# Reading a minibinder's interface with Hfq

The target was the RNA-binding protein Hfq from Cyanobacteriota.

Target sequence: MTEFQTGTPSVRQIQGFIKEATEVELKLITNDLLIGRIRWQDQDCLCFLDEADQPIIIWHHAIAYIKPKNGAGGNRSLQVFESHEVMSAE

Starting binder: SEEEILEVVRRMLERYARRRGKRGVRVRARVRNDFIEIVLEGPRGRLTVVQPLDPFIEEFGSIEAEGVPELEELSPRVRKRFEIIYEAIDEVL

Predicted structure:
């Protein structure tokens, strides 16, 4: 295992999403909402495949949250991607 | 300026695509909320990259280089960012 797991629980959650090919909602801090699945990740970024299977490489710091669609019990990704309400009207 | 930084990034990516024989690749870049959004389109596919702008400001904002730097001239941190994108260009485009 790499240094990537430096004490952030969300790293393990994302690895689970990759392993299970879980469909997720990924919110960028730019307020864009993406639906698709995560193909891979490393310590800097992840590769997201949108509904058209087009790759989007997203640095971790650009992610506001990731939420699994199959977790319809209101599950949330917490902490690593929690951001302030910094999104302007857009 | 941000426009100058975007231009350097665009030119570096376009240059790599040309050197790899990726024909018809177009690169657009813009700043959104302190992030750079890069879209690369070619006949075989489309690649989008979203990453923080700050490292590029730190790298290119104090460099008085005219033209487009070679990858080896960049700090290891910024060089790695381009290497990740370059690998994606090879794979997707």
């Amino acid at each position: 295992m790499t240094e990537f797991q430096t004490g952030t629980p969300s790293v393990r959650q994302i690895q689970g999403f990759i392993k299970e090919a879980t469909e997720v909602e990924l919110k960028l801090i730019t307020n864009d909402l993406l639906i698709g699945r995560i193909r891979w990740q490393d310590q800097d970024c992840l590769c997201f495949l949108d509904e058209a299977d087009q790759p989007i490489i997203i640095w971790h710091h650009a992610i506001a949250y990731i939420k699994p669609k199959n977790g319809a019990g209101g599950n949330r990704s917490l902490q690593v991607f929690e951001s302030h309400e910094v999104m302007s009207a857009e | 300026s941000e426009e100058e930084i975007l231009e350097v990034v665009r030119r570096m990516l376009e240059r790599y695509a040309r050197r790899r024989g990726k024909r018809g690749v177009r690169v657009r870049a813009r700043v959104r909320n302190d992030f750079i959004e890069i879209v690369l389109e070619g006949p075989r596919g489309r690649l989008t990259v979203v990453q923080p702008l700050d490292p590029f400001i730190e790298e290119f904002g104090s460099i008085e280089a005219e033209g487009v730097p070679e990858l080896e001239e960049l700090s290891p941190r910024v060089r790695k960012r381009f290497e990740i994108i370059y690998e994606a260009i090879d794979e997707v485009l």

Every structure and binding effect described here was predicted by computation, not measured.

## The third strand and third helix

V49F+E91D was expected to weaken binding greatly. In the starting binder, the first parent, V49 on the third strand lay against target I57 and W59, while E91 on the third helix formed a salt bridge with target R39. The variant had no reliable pose. Phenylalanine added bulk and aspartate shortened the acid's reach, so either could have been responsible.

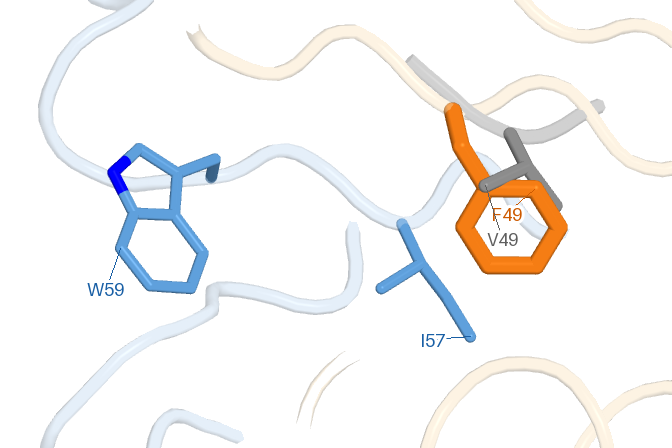
V49F beside target I57 and W59, with the old side chain gray, the new one orange and target residues blue. Dashes in these pictures mark polar contacts in a single prediction; the text follows the consensus of the predictions, so the two can differ.

With E91H+V92L, the binder was predicted to bind far less readily. Histidine removed the negative charge facing target R39, and leucine enlarged the side chain resting on target P55. The modelled complex was too uncertain to suggest which mutation mattered.

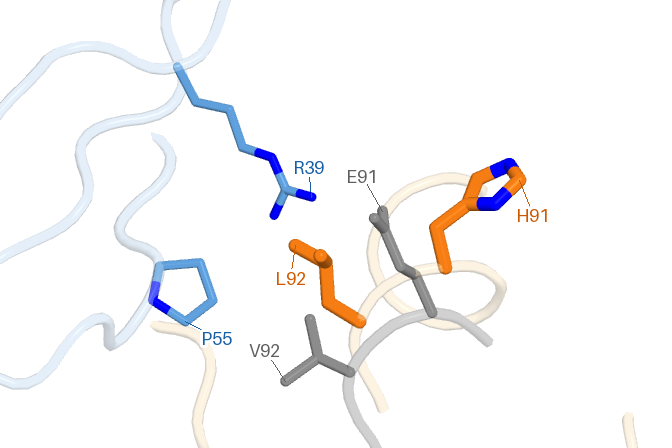
E91H+V92L near target R39 and P55.

## The sheet and the helices beside it

The predicted effect of F35Y was weaker binding. F35, on the binder's second strand, had nestled against target I29, H61 and A62. Tyrosine's added hydroxyl may have suited this largely nonpolar patch poorly, although the variant's contacts could not be established.

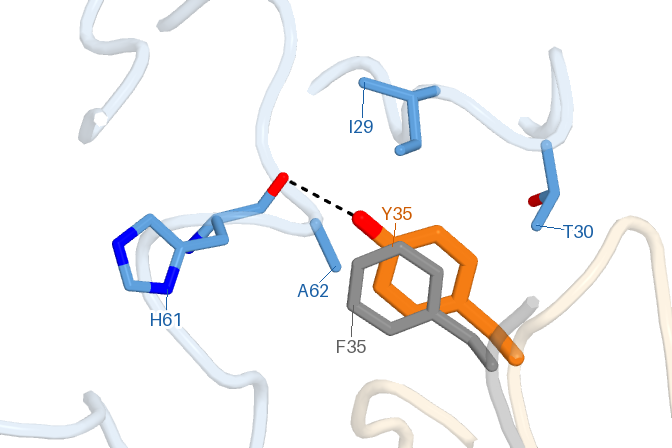
F35Y among target I29, T30, H61 and A62.

Computationally, the binder carrying V49A bound much less favorably than the parent. Alanine removed two methyl groups from a side chain touching target I57 and W59, and no dependable pose remained. This single mutation suggested that valine's hydrophobic volume, or its preference for strands, mattered here.

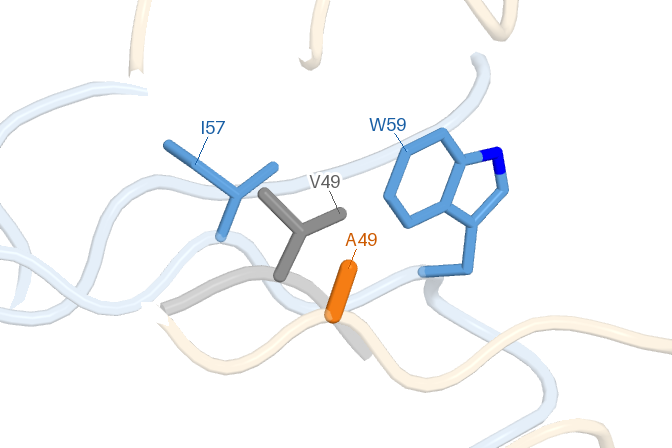
V49A beside target I57 and W59.

When the binder underwent E14R, its complex was predicted to form about as readily. Neither side chain at this first-helix position made lasting contact with Hfq, which probably explained the tolerance of a charge reversal. The parent was kept.

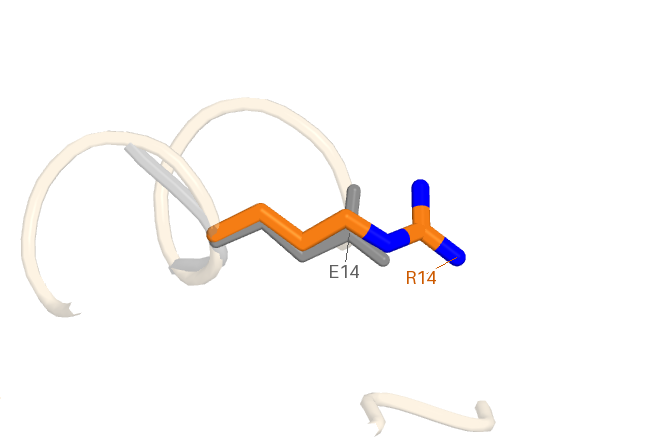
E14R, with the old binder laid onto the new pose and no target residue close enough to draw.

The F35Y+V92I variant lost much of its predicted affinity and could not be placed reliably. It repeated the tyrosine at the target's I29, H61 and A62 patch and enlarged the residue on target P55. The predicted loss looked greater than with F35Y alone, hinting that isoleucine added a cost.

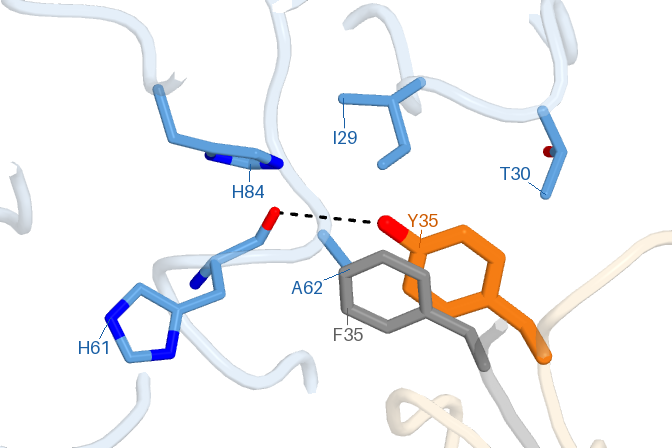
F35Y near target I29, T30, H61, A62 and H84.

F35R was expected to weaken binding sharply. A flexible, charged side chain replaced the ring against target I29, H61 and A62, and the pose became uncertain. Burying a charge without a partner is costly, which offered a plausible explanation.

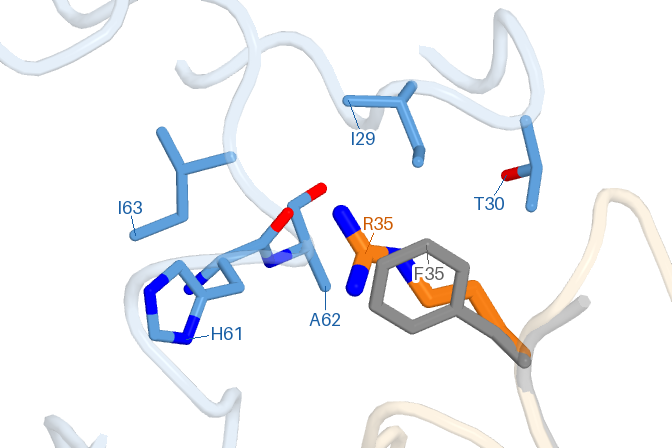
F35R laid onto the parent's pose, near target I29, T30, H61, A62 and I63.

With F35L, the binder was predicted to bind far more readily. Leucine retained the contacts with target I29 and A62 and exchanged H61 for T30. Binder N33 also came against target T30, while binder E91 lost its salt bridge to target R39, suggesting that this pair was dispensable. Compared with phenylalanine, tyrosine and arginine, a smaller nonpolar side chain apparently fitted the patch better. This variant became the parent.

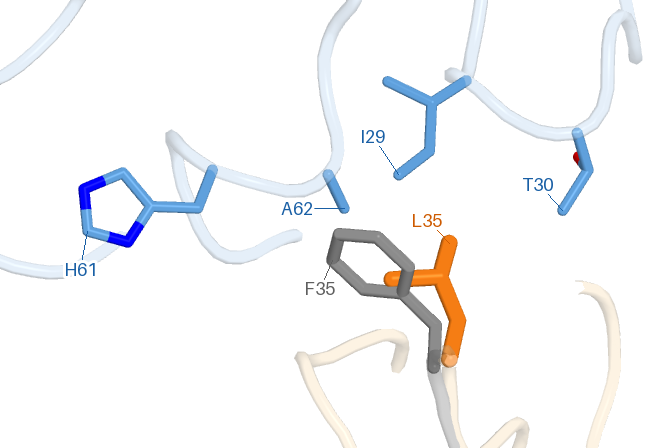
F35L among target I29, T30, H61 and A62.

## Along and around the paired strands

The expected effect of R46V+P52Y was much weaker binding. At one end of the binder's third strand, R46 had made a backbone hydrogen bond to target Q54, whereas valine only grazed Q54 and P55. At the other, P52 had rested on target W59 and H61, whereas tyrosine met I29 and H61. Losing either the hydrogen bond or the tryptophan contact could have loosened the strand.

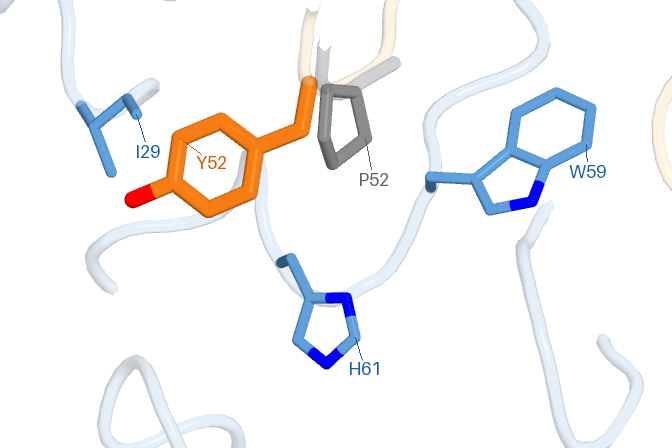
P52Y near target I29, W59 and H61.

Computationally, the binder carrying Q51P+I84F bound far less favorably than the parent. Binder Q51 had touched target W59, and binder I84 had touched C45 and W59, but the variant gave no trustworthy pose. Proline lacks a backbone amide hydrogen and may have distorted the strand, while phenylalanine may have crowded the helix's contact.

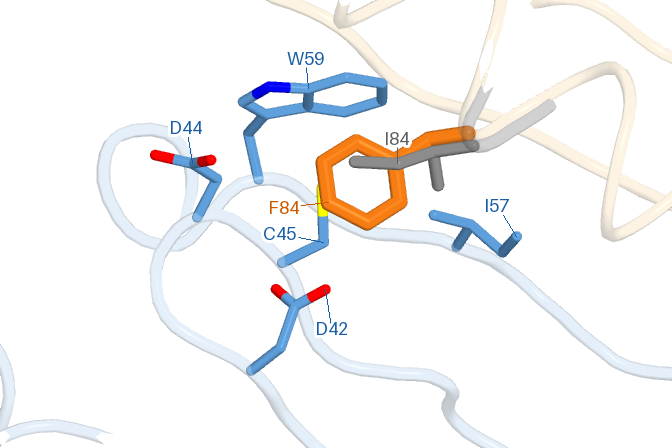
I84F among target D42, D44, C45, I57 and W59.

When the binder underwent N33H+V92T, its complex was predicted to form more readily. The loop residue H33 touched target T30 as asparagine had, and T92 rested on target P55 as valine had. Threonine preserved valine's branched shape while adding polarity, but the unchanged partners did not explain the gain. Both mutations entered the parent, with their separate contributions unknown.

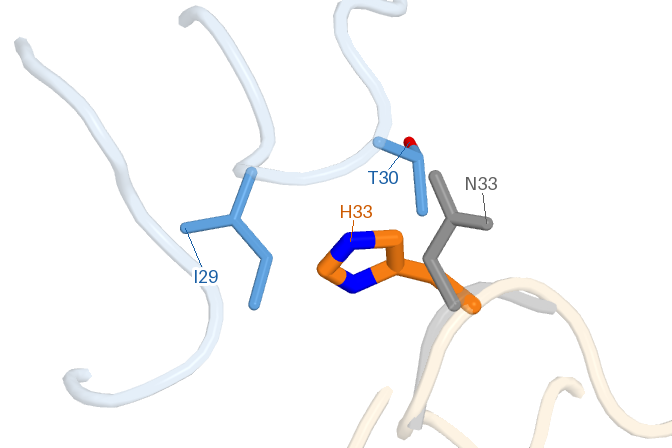
N33H beside target I29 and T30.

The T48F+I84F variant suffered a large loss of predicted affinity. Binder T48 had formed backbone-to-backbone hydrogen bonds with target P55 and I57 and leaned on I56, while binder I84 had met target C45 and W59. No clear pose emerged with the new rings, and either may have been too bulky. I84F had now appeared in two unfavorable pairs, but never alone.

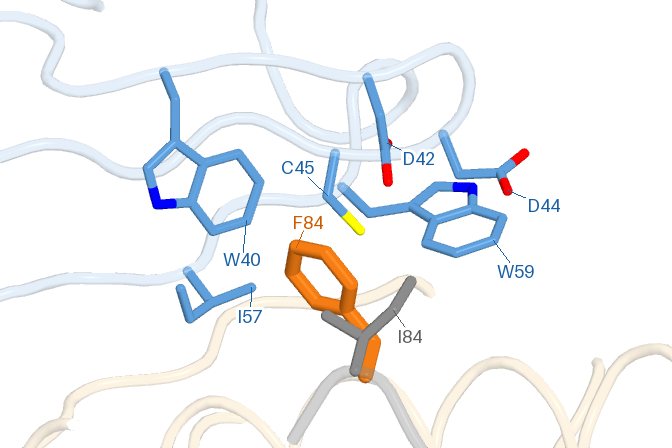
I84F near target W40, D42, D44, C45, I57 and W59.

V49Y+V50H was expected to weaken binding severely. In this parent, V49 touched target W59, and the backbone of V50 paired with target I57 and W59. The variant's placement was unresolved. Both replacements could still make backbone hydrogen bonds in principle, so their size and polarity were likelier problems.

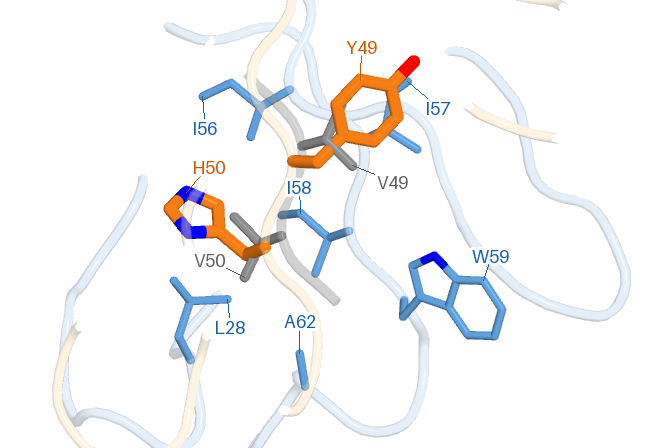
V49Y+V50H near target L28, I56, I57, I58, W59 and A62.

With L47Y, the binder was predicted to bind much less readily. Leucine had covered target P55 and I57, and tyrosine left the complex without a convincing arrangement. A rigid ring with a polar tip probably fitted that surface less well than an aliphatic chain.

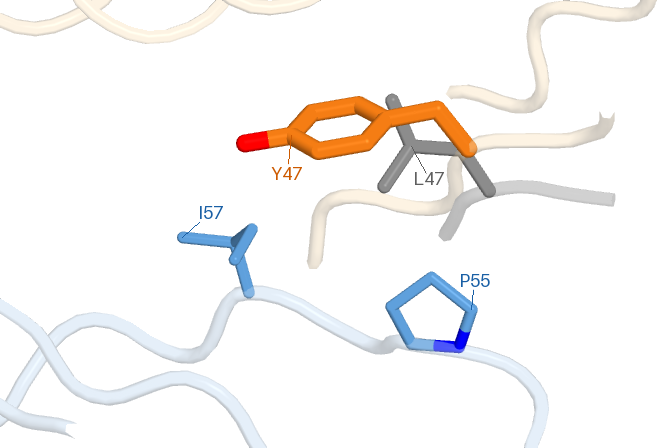
L47Y beside target P55 and I57.

The predicted effect of E37V+Q51V was stronger binding. Binder position 37, on the second strand, had no persistent target contact before or after, and V51 kept glutamine's contact with target W59. Elsewhere, binder D34 gained a hydrogen bond to target H61 and binder V50 met target I58, while binder L47 lost target I57. Valine favors strands, so the mutations may have steadied the sheet, though neither was tested alone. Both were carried forward.

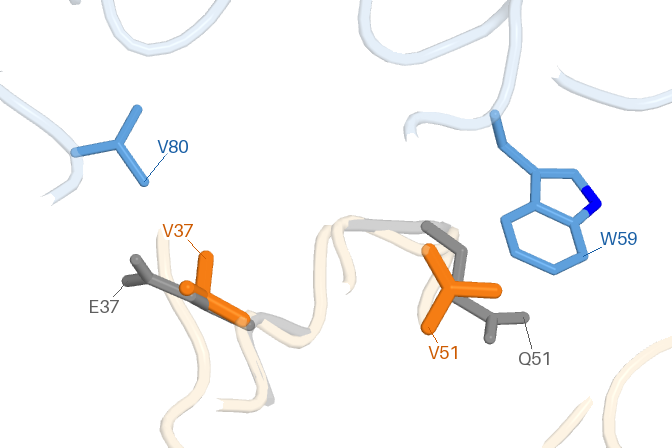
E37V+Q51V, with the old binder laid onto the new pose and target W59 and V80 drawn.

## The first strand

Computationally, the binder carrying R30K bound comparably to the parent. The mutation preserved a positive charge at a position where neither residue consistently engaged Hfq, which fitted the lack of effect. It was not retained.

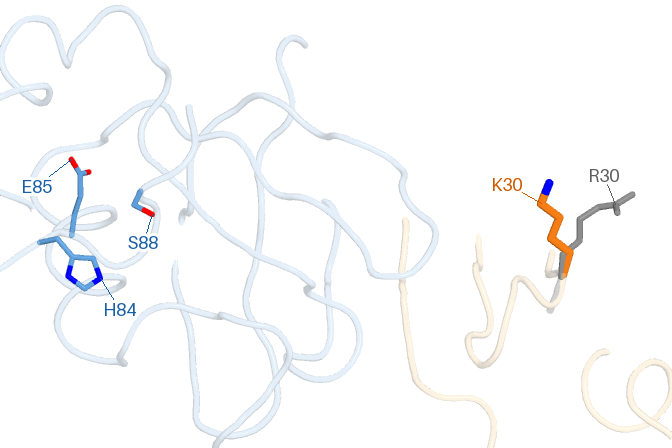
R30K with target H84, E85 and S88.

## The whole interface

The best design carried N33H+F35L+E37V+Q51V+V92T. It was predicted to bind far better than the starting binder, through a confidently modelled interface.

Final binder: SEEEILEVVRRMLERYARRRGKRGVRVRARVRHDLIVIVLEGPRGRLTVVVPLDPFIEEFGSIEAEGVPELEELSPRVRKRFEIIYEAIDETL

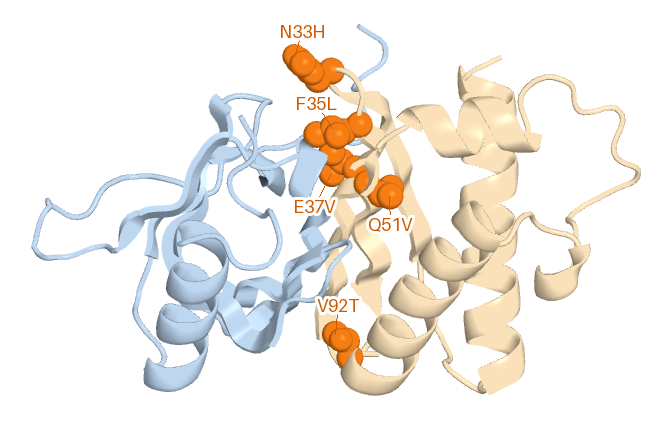
The final complex, with Hfq pale blue, the binder pale orange and side chains that differ from the start as orange spheres.

The predictions favored a binder strand paired with target P55 to W59 through the backbones of T48 and V50, with a further backbone hydrogen bond from binder R46 to target Q54. Compact nonpolar residues, binder L47, V49, V51 and P52, covered target P55, I57 and W59. The binder's third helix added R81, I84 and I85 against target W59, A88 against I57, and the small, branched T92 against P55. Salt bridges from binder R32 to target D32 and from binder K80 to target D44 appeared in both the starting and final designs, although neither was tested by mutation.

The clearest preference was for leucine at binder position 35, against target I29 and A62, over an aromatic or arginine. Single mutations also argued against tyrosine at binder position 47 and alanine at 49. Less directly, paired mutations favored binder H33 with T92 and V37 with V51, and disfavored new rings or a new proline in the pairing strand and larger side chains at binder positions 84 and 92.